# Reading a Designed Interface on UspA, One Mutant at a Time

Target, universal stress protein UspA (possibly one domain of it): MTGIIVVGVDGSETALKAAHTARDLAASLGATLHVVSAFDSDRTEVFGSGSDKWIVSDAGDAEKVARSVADSLRTPALHVTYAAARGKPAEALIDEAARSGAQLIVVGNRRMHGLGRVLGSVANSVAHNAPCDVYIAKTDASA

Starting binder, a 91-residue minibinder: NDDDEDEISERRRRFLLKLELELFLEWAEKNGDKEIFEKVSNLLEMLEKGENVKDIIEQLVPLIKKRPSYRKFQDEEQKGGNFFFLKPVPQ

Co-folded model of the target and the binder:
């Protein structure tokens, strides 16, 4: 496979573990890894006062997370790109895979953080609706 | 997705804030700035204990303001292609 592999990140450890699996797959297949962070709000917050203000936005934060993860995974032998994408996580991954012509979406198998018992709702939605093959990565430490 | 956007936004900010605090701590150590080193170490501890991210940012911003040399360091790193979570953007 010489194409593009898409993976989602959100700053959580489970998403980062899935990103490492995607990195390993991309390296093995000679594919580009495309790291996506979803955001679904136009919120902007201001910190500071007077003449010194810091403006933080959901879109900007999503891009910075994706870039930070992409930079941490990039090697001379592995091309890594990144994007922030609007939408709920599953929608954003599916849309980015379609837009980029990705041949694989990597998602974690982890149950939702907290009390949920649904097999990762992102993984379930992506598997049902993806325009390409889906790889469900185990995100526990010993798999 | 069962997480709402507020939870996802909080997760992104915790991730980015940790990176920013670690960089500021490293800068303080290299520059021998004991006051900043101690205050930023405390903010990292608060973050790891789950303290409110907005409260931590509100304490961090004045520390950045007090250190023009850190702000100059940020400017130089951005020219080299790095980015920062909390750097002023001119309006």

UspA is a bacterial protein that accumulates when cells are under stress. The site has three kinds of surface. One is acidic, with Asp10, Glu45, Asp58 and Asp61, though Arg43 lies among them. One is greasy, with Phe47, Trp54, Val56 and Val65. One is basic, around Lys64 and Arg67. The starting binder meets this site with its first helix, its third helix and the loop at its C-terminal end.

Nothing here was measured in a laboratory: the structures and the effects on binding are all computed. Each mutant is built on the running best and replaces it only if its predicted binding is better.

## Helix 1 against the acidic patch

Should Glu5Ile + Phe15Trp + Asn82Phe be avoided? Yes, predicted binding drops, and the starting design stays the running best. The binder's Glu5 hydrogen-bonds through its side chain to the backbone of the target's Asp40. Ile5 only packs on Asp40 and Pro89, probably because its side chain cannot hydrogen-bond. Trp15 keeps Phe15's neighbours Gly11, Val65 and Ser68 and adds Val69, while Phe82 finds no lasting partner. The three substitutions are not separated.

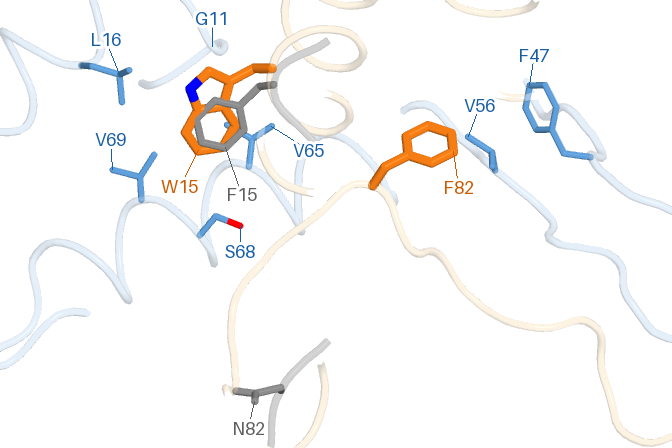
Close-up of Phe15Trp and Asn82Phe, with the old side chains gray, the new ones orange and the target's residues, including Gly11, Val65, Ser68 and Val69, blue. Only one of the repeated predictions is pictured each time, with dashes for its possible hydrogen bonds; the discussion ignores those that don't recur across predictions.

Does Glu5Arg + Phe84Asn + Phe85Tyr compromise binding relative to the running best? Yes, the model expects it to, and the substitutions are dropped. Arg5 still packs on the target's Asp40 and Ser41 but loses Phe39 and the hydrogen bond to Asp40's backbone. It also removes a like-charge clash with Asp58, yet forms no salt bridge in return, which may be why the new charge doesn't pay. Tyr85 keeps Val56 and adds Asp61; Asn84 loses a faint touch on Lys64.

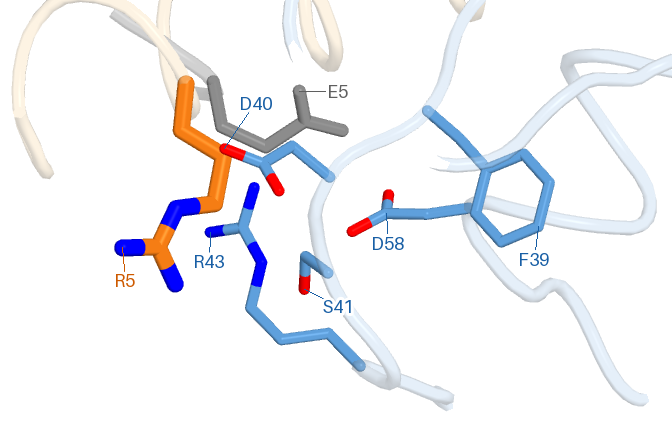
Close-up of Glu5Arg near the target's Phe39, Asp40, Ser41, Arg43 and Asp58.

If you tried Arg12Tyr + Arg13Ile in the binder, what outcome for binding would you anticipate? A steep decline, by prediction, so both arginines stay. Arg12 bridges to the target's Asp58, hydrogen-bonds to Ala38's backbone and packs on Asp61, Ala62 and Val65. Arg13 bridges to Glu45 and Asp61. The mutant has no reliable predicted placement, so its new contacts can't be read. Losing two positive charges beside an acidic patch is a likely cause.

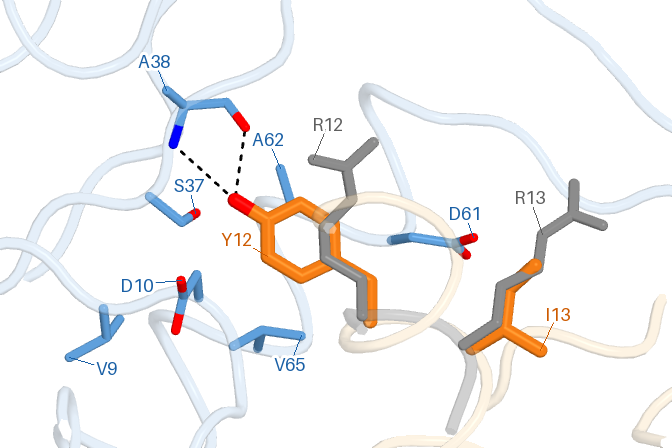
Close-up of Arg12Tyr and Arg13Ile, with target residues including Asp10, Ala38, Asp61 and Val65.

Is there any binding benefit from Glu5Asn + Arg11Tyr? None is predicted; the pair is a serious liability and is not kept. Arg11 has a salt bridge with the target's Asp10. Tyr11 still packs on Asp10 and Ser12, but an uncharged ring cannot replace that bridge, which probably contributes to the loss. Asn5 hydrogen-bonds to Asp40 and packs on Pro89, so position 5 is not left empty.

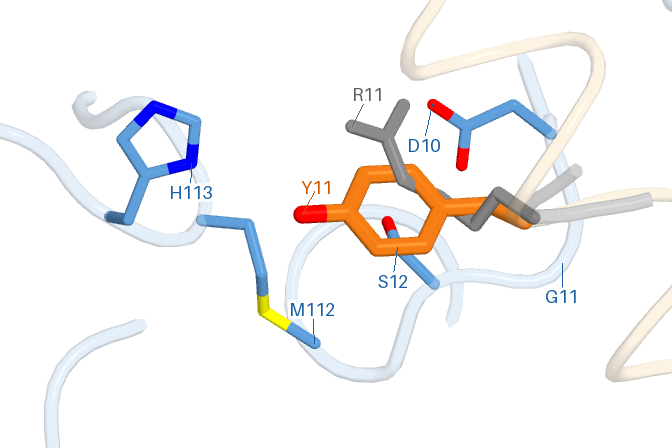
Close-up of Arg11Tyr, with the target's Asp10, Gly11, Ser12, Met112 and His113.

## Helix 1, helix 3 and the C-terminal loop

Should Ser9Arg + Lys65Asn + Pro88Lys be avoided? No, the trio is predicted to boost binding, and it becomes the running best. Ser9 had one hydrogen bond to the target's Asp58. Arg9 makes a salt bridge there and hydrogen-bonds to Ser41, despite sitting near the like-charged Arg43. Asn65 trades a bond to Ser49's backbone for one to Asp52's backbone and another to Trp54. The binder's Lys88 keeps Pro88's packing on Trp54, adds Asp52 and bonds to Ser51's backbone. Added polar and charged pairing plausibly helps, but the shares can't be divided.

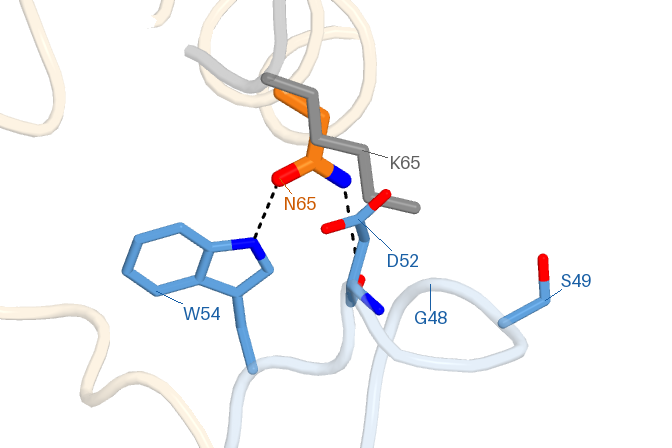
Close-up of Lys65Asn, with the target's Gly48, Ser49, Asp52 and Trp54.

Does Arg13Lys + Leu16Tyr compromise binding relative to the running best? Yes, severely, according to the model, and the running best is unchanged. Arg13 bridges to the target's Glu45 and Asp61; Leu16 packs on Asp61, Lys64 and Val65. The mutant's placement is too uncertain to show what replaces them. Lys13 keeps the positive charge, so lost charge is not the explanation; the bulk of Tyr16 may be.

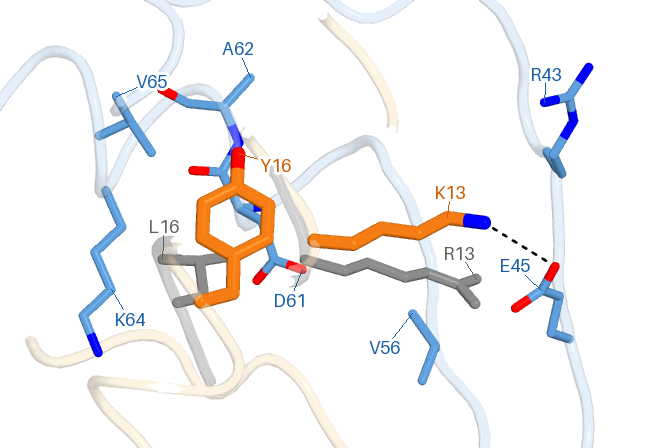
Close-up of Arg13Lys and Leu16Tyr, with target residues including Glu45, Asp61, Lys64 and Val65.

If you tried Asn65Pro + Arg71Gly in the binder, what outcome for binding would you anticipate? A decline, on the computed evidence, and neither substitution is carried forward. Asn65 gives up its hydrogen bonds to the target's Trp54 and Asp52's backbone, and Pro65 touches nothing steadily. Gly71 likewise loses Arg71's salt bridge with Asp52, although the binder's Lys88 picks up that partner. Neither new side chain can hydrogen-bond or carry charge, a plausible reason for the drop.

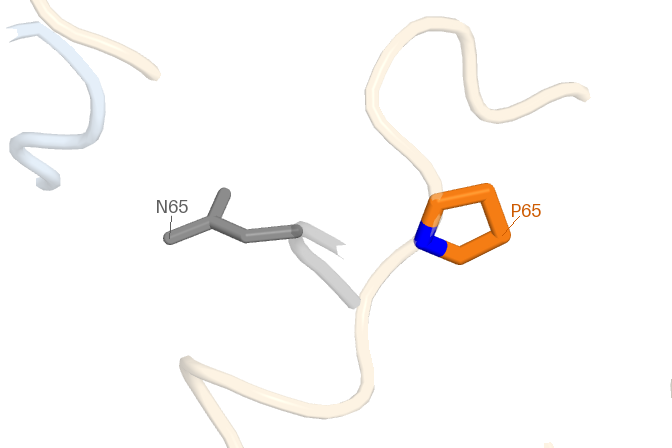
Asn65Pro, with the old binder laid onto the new pose; no target residue is close enough to be drawn.

## Position 9 and its neighbours

Is there any binding benefit from Arg9Phe + Lys54Arg + Gln74Glu? No; a large loss is predicted, and the running best stands. Phe9 packs on the target's Arg43 and Asp58 but forfeits the bridge to Asp58 and the hydrogen bond to Ser41, since its ring has no charge to offer. Arg54 keeps Phe47 and gains a bridge to Glu45, which evidently doesn't rescue the mutant. Glu74 loses only a slight touch on Trp54.

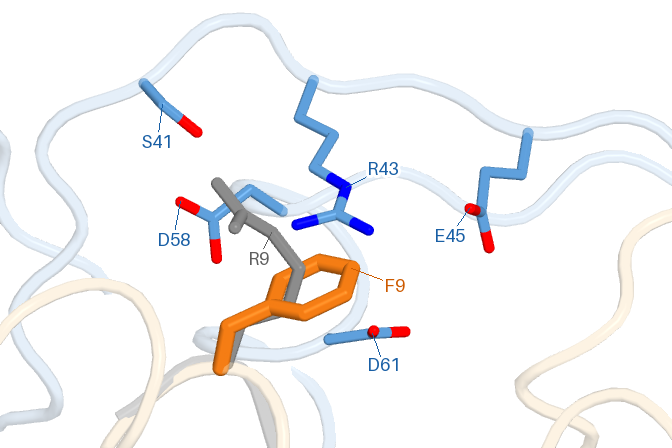
Close-up of Arg9Phe, with the target's Ser41, Arg43, Glu45, Asp58 and Asp61.

Should Phe15Arg + Leu19Met + Arg71Glu be avoided? Yes, predicted binding falls sharply, and all three are discarded. Phe15 packs on the target's Gly11, Val65 and Ser68. Arg15 keeps Gly11 and hydrogen-bonds to Ser68 but leaves Val65; a charged side chain is probably a poor match for that greasy neighbour. Met19 now packs on Ser68, while Glu71 exchanges a bridge to Asp52 for packing on Trp54.

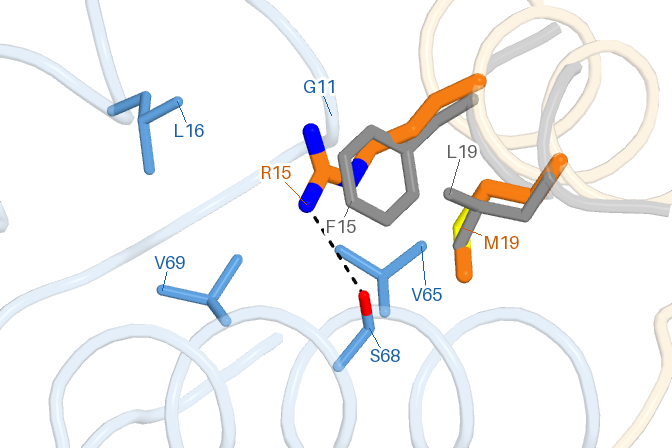
Close-up of Phe15Arg and Leu19Met, with the target's Gly11, Leu16, Val65, Ser68 and Val69.

Does Arg9Asn + Gln74Tyr compromise binding relative to the running best? Yes, heavily, in the model's estimate, so Arg9 remains. Asn9 merely grazes the target's Arg43, Asp58 and Asp61. It is shorter than arginine and uncharged, so it likely can't replace the bridge to Asp58. Arg12 also loses its own bridge to Asp58. Tyr74 makes no steady contact, where Gln74 had little to lose.

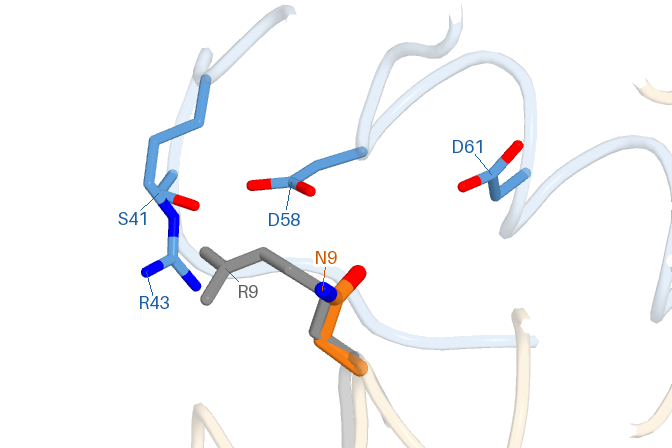
Close-up of Arg9Asn, with the target's Ser41, Arg43, Asp58 and Asp61.

If you tried Arg9Lys + Arg12Tyr + Leu19Asn in the binder, what outcome for binding would you anticipate? A predicted decline, leaving the running best in place. Lys9 keeps the bridge to the target's Asp58 but loses the hydrogen bond to Ser41. Tyr12 retains the packing on Asp61, Ala62 and Val65 and the bond to Ala38's backbone, but not Arg12's bridge to Asp58. That missing charge may matter, though the mutant doesn't isolate it. Asn19 gains a hydrogen bond to Ser68.

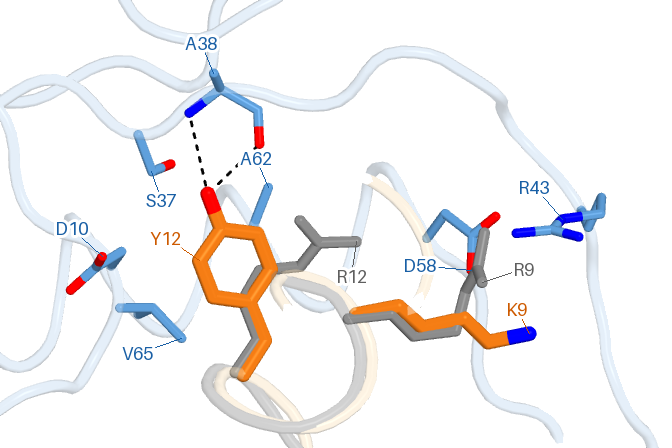
Close-up of Arg12Tyr and Arg9Lys, with target residues including Asp10, Ala38, Asp58 and Val65.

## The C-terminal loop, helix 3 and back to helix 1

Is there any binding benefit from Asp2Gln + Leu16Val + Phe83Tyr? None is predicted. It's a liability, and it goes no further. Val16 keeps the target's Asp61 and Lys64 but loses Val65, perhaps because it is smaller than leucine. Tyr83 swaps Phe83's packing on Lys64, Arg67 and Ser68 for one backbone hydrogen bond to Lys64. Gln2 loses a marginal touch on Arg110.

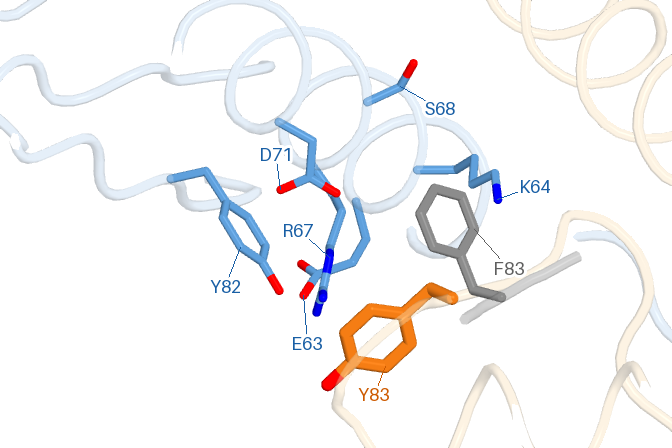
Close-up of Phe83Tyr, with target residues including Lys64, Arg67 and Ser68.

Should Lys54Tyr + Phe84Tyr be avoided? Yes, binding is predicted to drop, and the running best is kept. Yet both sites look much as before: Tyr54 still packs on the target's Phe47, and residue 84 still hydrogen-bonds to Lys64 through its backbone. Gly81 loses a backbone bond to Arg67, but the contacts don't clearly explain the result.

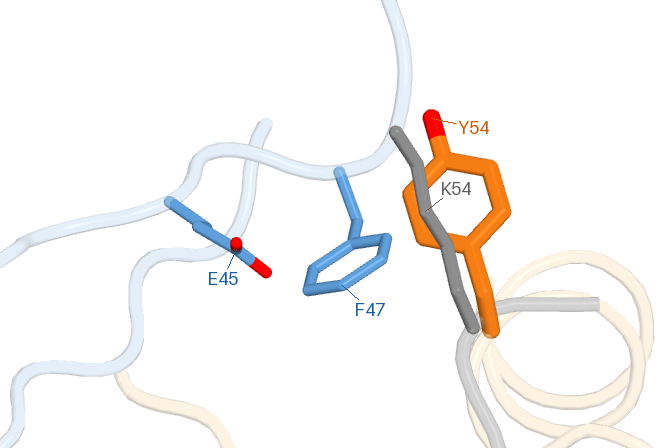
Close-up of Lys54Tyr, with the target's Glu45 and Phe47.

Does Ile8Trp + Arg9Lys + Arg12Asn compromise binding relative to the running best? Yes, it is expected to, and the three are set aside. Trp8 reaches well beyond Ile8's single partner, Pro89, touching the target's Asp10, Asp40 and Lys88 and bonding to Ala38's backbone. Lys9 bridges to Asp40 instead of Asp58. Asn12 bonds to Ser37 but, being uncharged, cannot restore Arg12's bridge to Asp58, which may outweigh the tryptophan's extra reach.

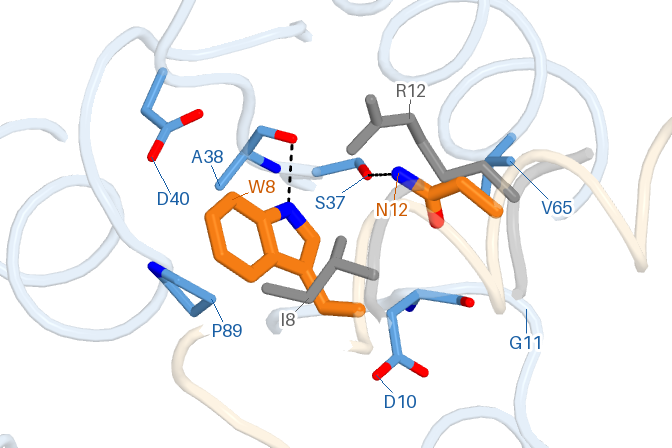
Close-up of Arg12Asn and Ile8Trp, with target residues including Asp10, Ser37, Ala38, Asp40 and Pro89.

## The C-terminal loop beside Lys64

If you tried Asp75Glu + Lys87Glu in the binder, what outcome for binding would you anticipate? An improvement, by prediction, and this mutant becomes the running best. Lys87 packs on the target's Ile55 and shares a backbone hydrogen bond with it. Glu87 keeps that bond and adds a salt bridge to Lys64; matching a basic residue with an acidic one probably helps. Residue 75 has no steady target contact before or after.

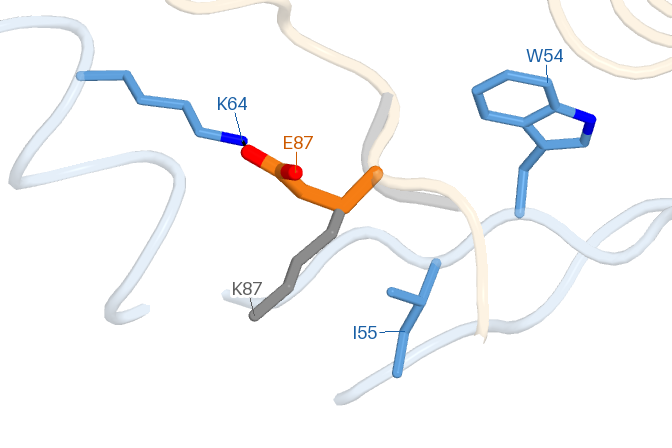
Close-up of Lys87Glu, with the target's Trp54, Ile55 and Lys64.

Is there any binding benefit from Phe37Ala + Phe83Lys? No, the model predicts a loss, and Phe83 stays. Its packing on the target's Lys64, Arg67 and Ser68 shrinks to a light touch on Arg67 once lysine takes over, plausibly because like charges repel. Residue 37 doesn't contact the target in either version, so any effect there would have to be indirect.

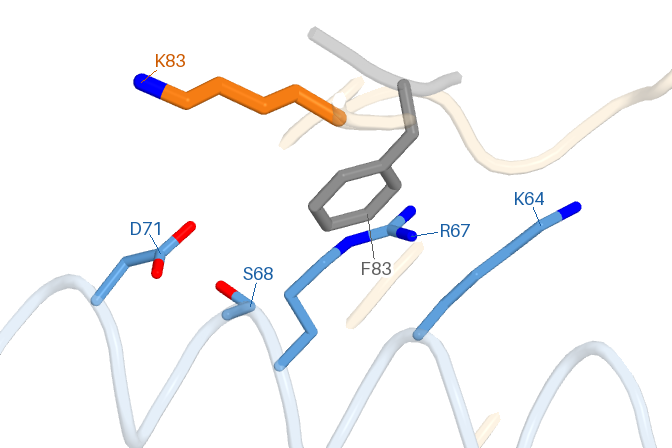
Close-up of Phe83Lys, with the target's Lys64, Arg67, Ser68 and Asp71.

## The binder's start, then helix 1 once more

Should Asp2Glu + Gln74Arg + Phe84Leu be avoided? Not necessarily; it's predicted to be about neutral, and the running best isn't replaced. Glu2 gains hydrogen bonds to the target's Ser121 and the backbone of Val122, and packs on Gly120. Arg74 packs on Trp54, and Leu84 keeps the backbone bond to Lys64. Why these additions bring no predicted gain is not clear from the contacts.

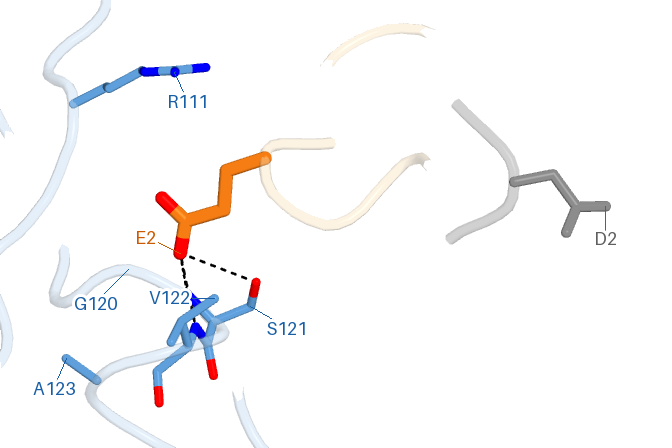
Asp2Glu, with the old binder laid onto the new pose and target residues including Gly120, Ser121 and Val122.

Does Arg13Leu + Phe15Asn + Val61Asn compromise binding relative to the running best? Yes, drastically, by prediction, and all three are rejected. Arg13 bridges to the target's Glu45 and Asp61, Phe15 packs around Val65, and Val61 packs on Trp54. The mutant has no trustworthy placement, so the loss can't be assigned. Putting polar asparagines against greasy neighbours is one likely contributor.

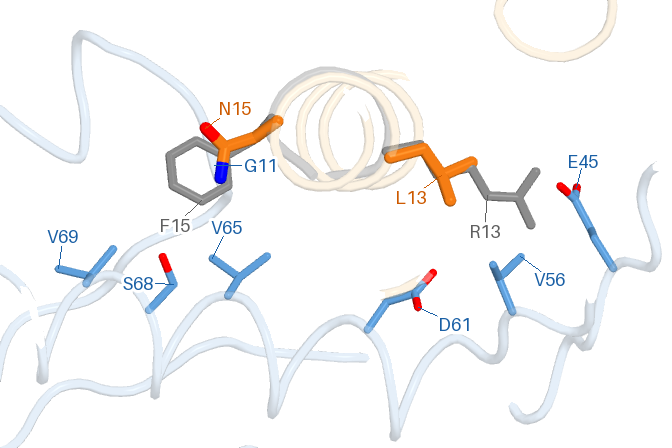
Close-up of Phe15Asn and Arg13Leu, with target residues including Gly11, Glu45, Asp61 and Val65.

If you tried Asn1Gly + Leu16Ile in the binder, what outcome for binding would you anticipate? A marked decline, the model says, so the running best holds. Ile16 still packs on the target's Asp61, Lys64 and Val65, just as Leu16 does, and Gly1 gives up only a faint touch on the target's Lys88. Phe83 and Phe85 each lose a contact, but nothing here accounts for so large a drop.

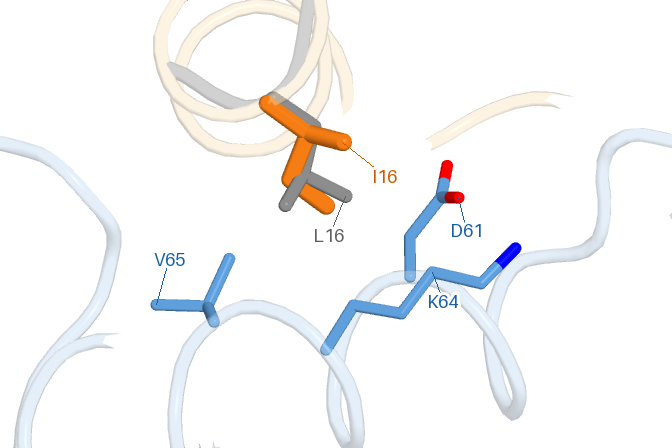
Close-up of Leu16Ile, with the target's Asp61, Lys64 and Val65.

## The whole interface

The overall best is the Asp75Glu + Lys87Glu mutant, which also carries Ser9Arg + Lys65Asn + Pro88Lys. It is predicted to bind far better than the starting design, and its modelled interface is confident.

Final binder: NDDDEDEIRERRRRFLLKLELELFLEWAEKNGDKEIFEKVSNLLEMLEKGENVKDIIEQLVPLINKRPSYRKFQEEEQKGGNFFFLEKVPQ

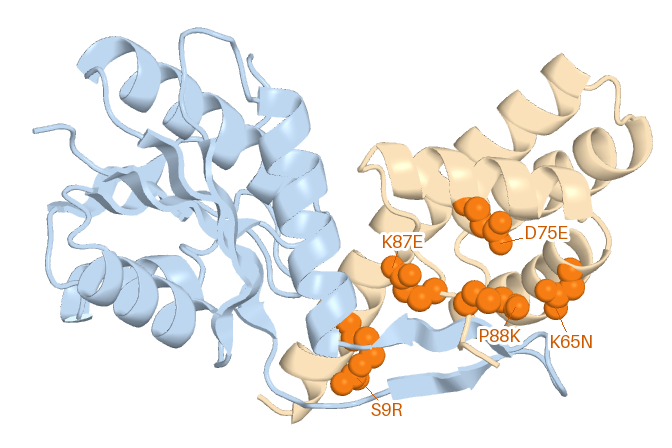
The whole final complex, target pale blue and binder pale orange, with the side chains that differ from the start as orange spheres.

## What this target wants from a binder

The predictions favor arginines along helix 1, facing the target's acidic patch. Arg9 and Arg12 meet Asp58, Arg11 meets Asp10, and Arg13 meets Glu45 and Asp61. Every replacement tried at these four positions belongs to a mutant with poorer predicted binding. Even lysine does no better at 9 or 13, so positive charge alone may not be enough, though other substitutions were always present.

Between the arginines, the predictions favor Phe15 and Leu16 near Val65. Mutants with tryptophan, arginine or asparagine at 15 all fare worse, as do those with tyrosine, valine or isoleucine at 16. Glu5 is also best left alone: isoleucine, arginine and asparagine each came with a loss.

On helix 3, Val61 and Ile64 offer greasy packing to Trp54, and Asn65 adds hydrogen bonds; proline at 65 is best avoided. In the C-terminal loop, an aromatic Phe83 looks preferable to tyrosine or lysine, and an acidic residue at 87 suits Lys64. Lys88 arrived with the first improving trio, so its own value remains unproven.

Finally, more contacts don't guarantee better predicted binding. Trp8 and Glu2 both gained partners, and neither mutant overtook the running best.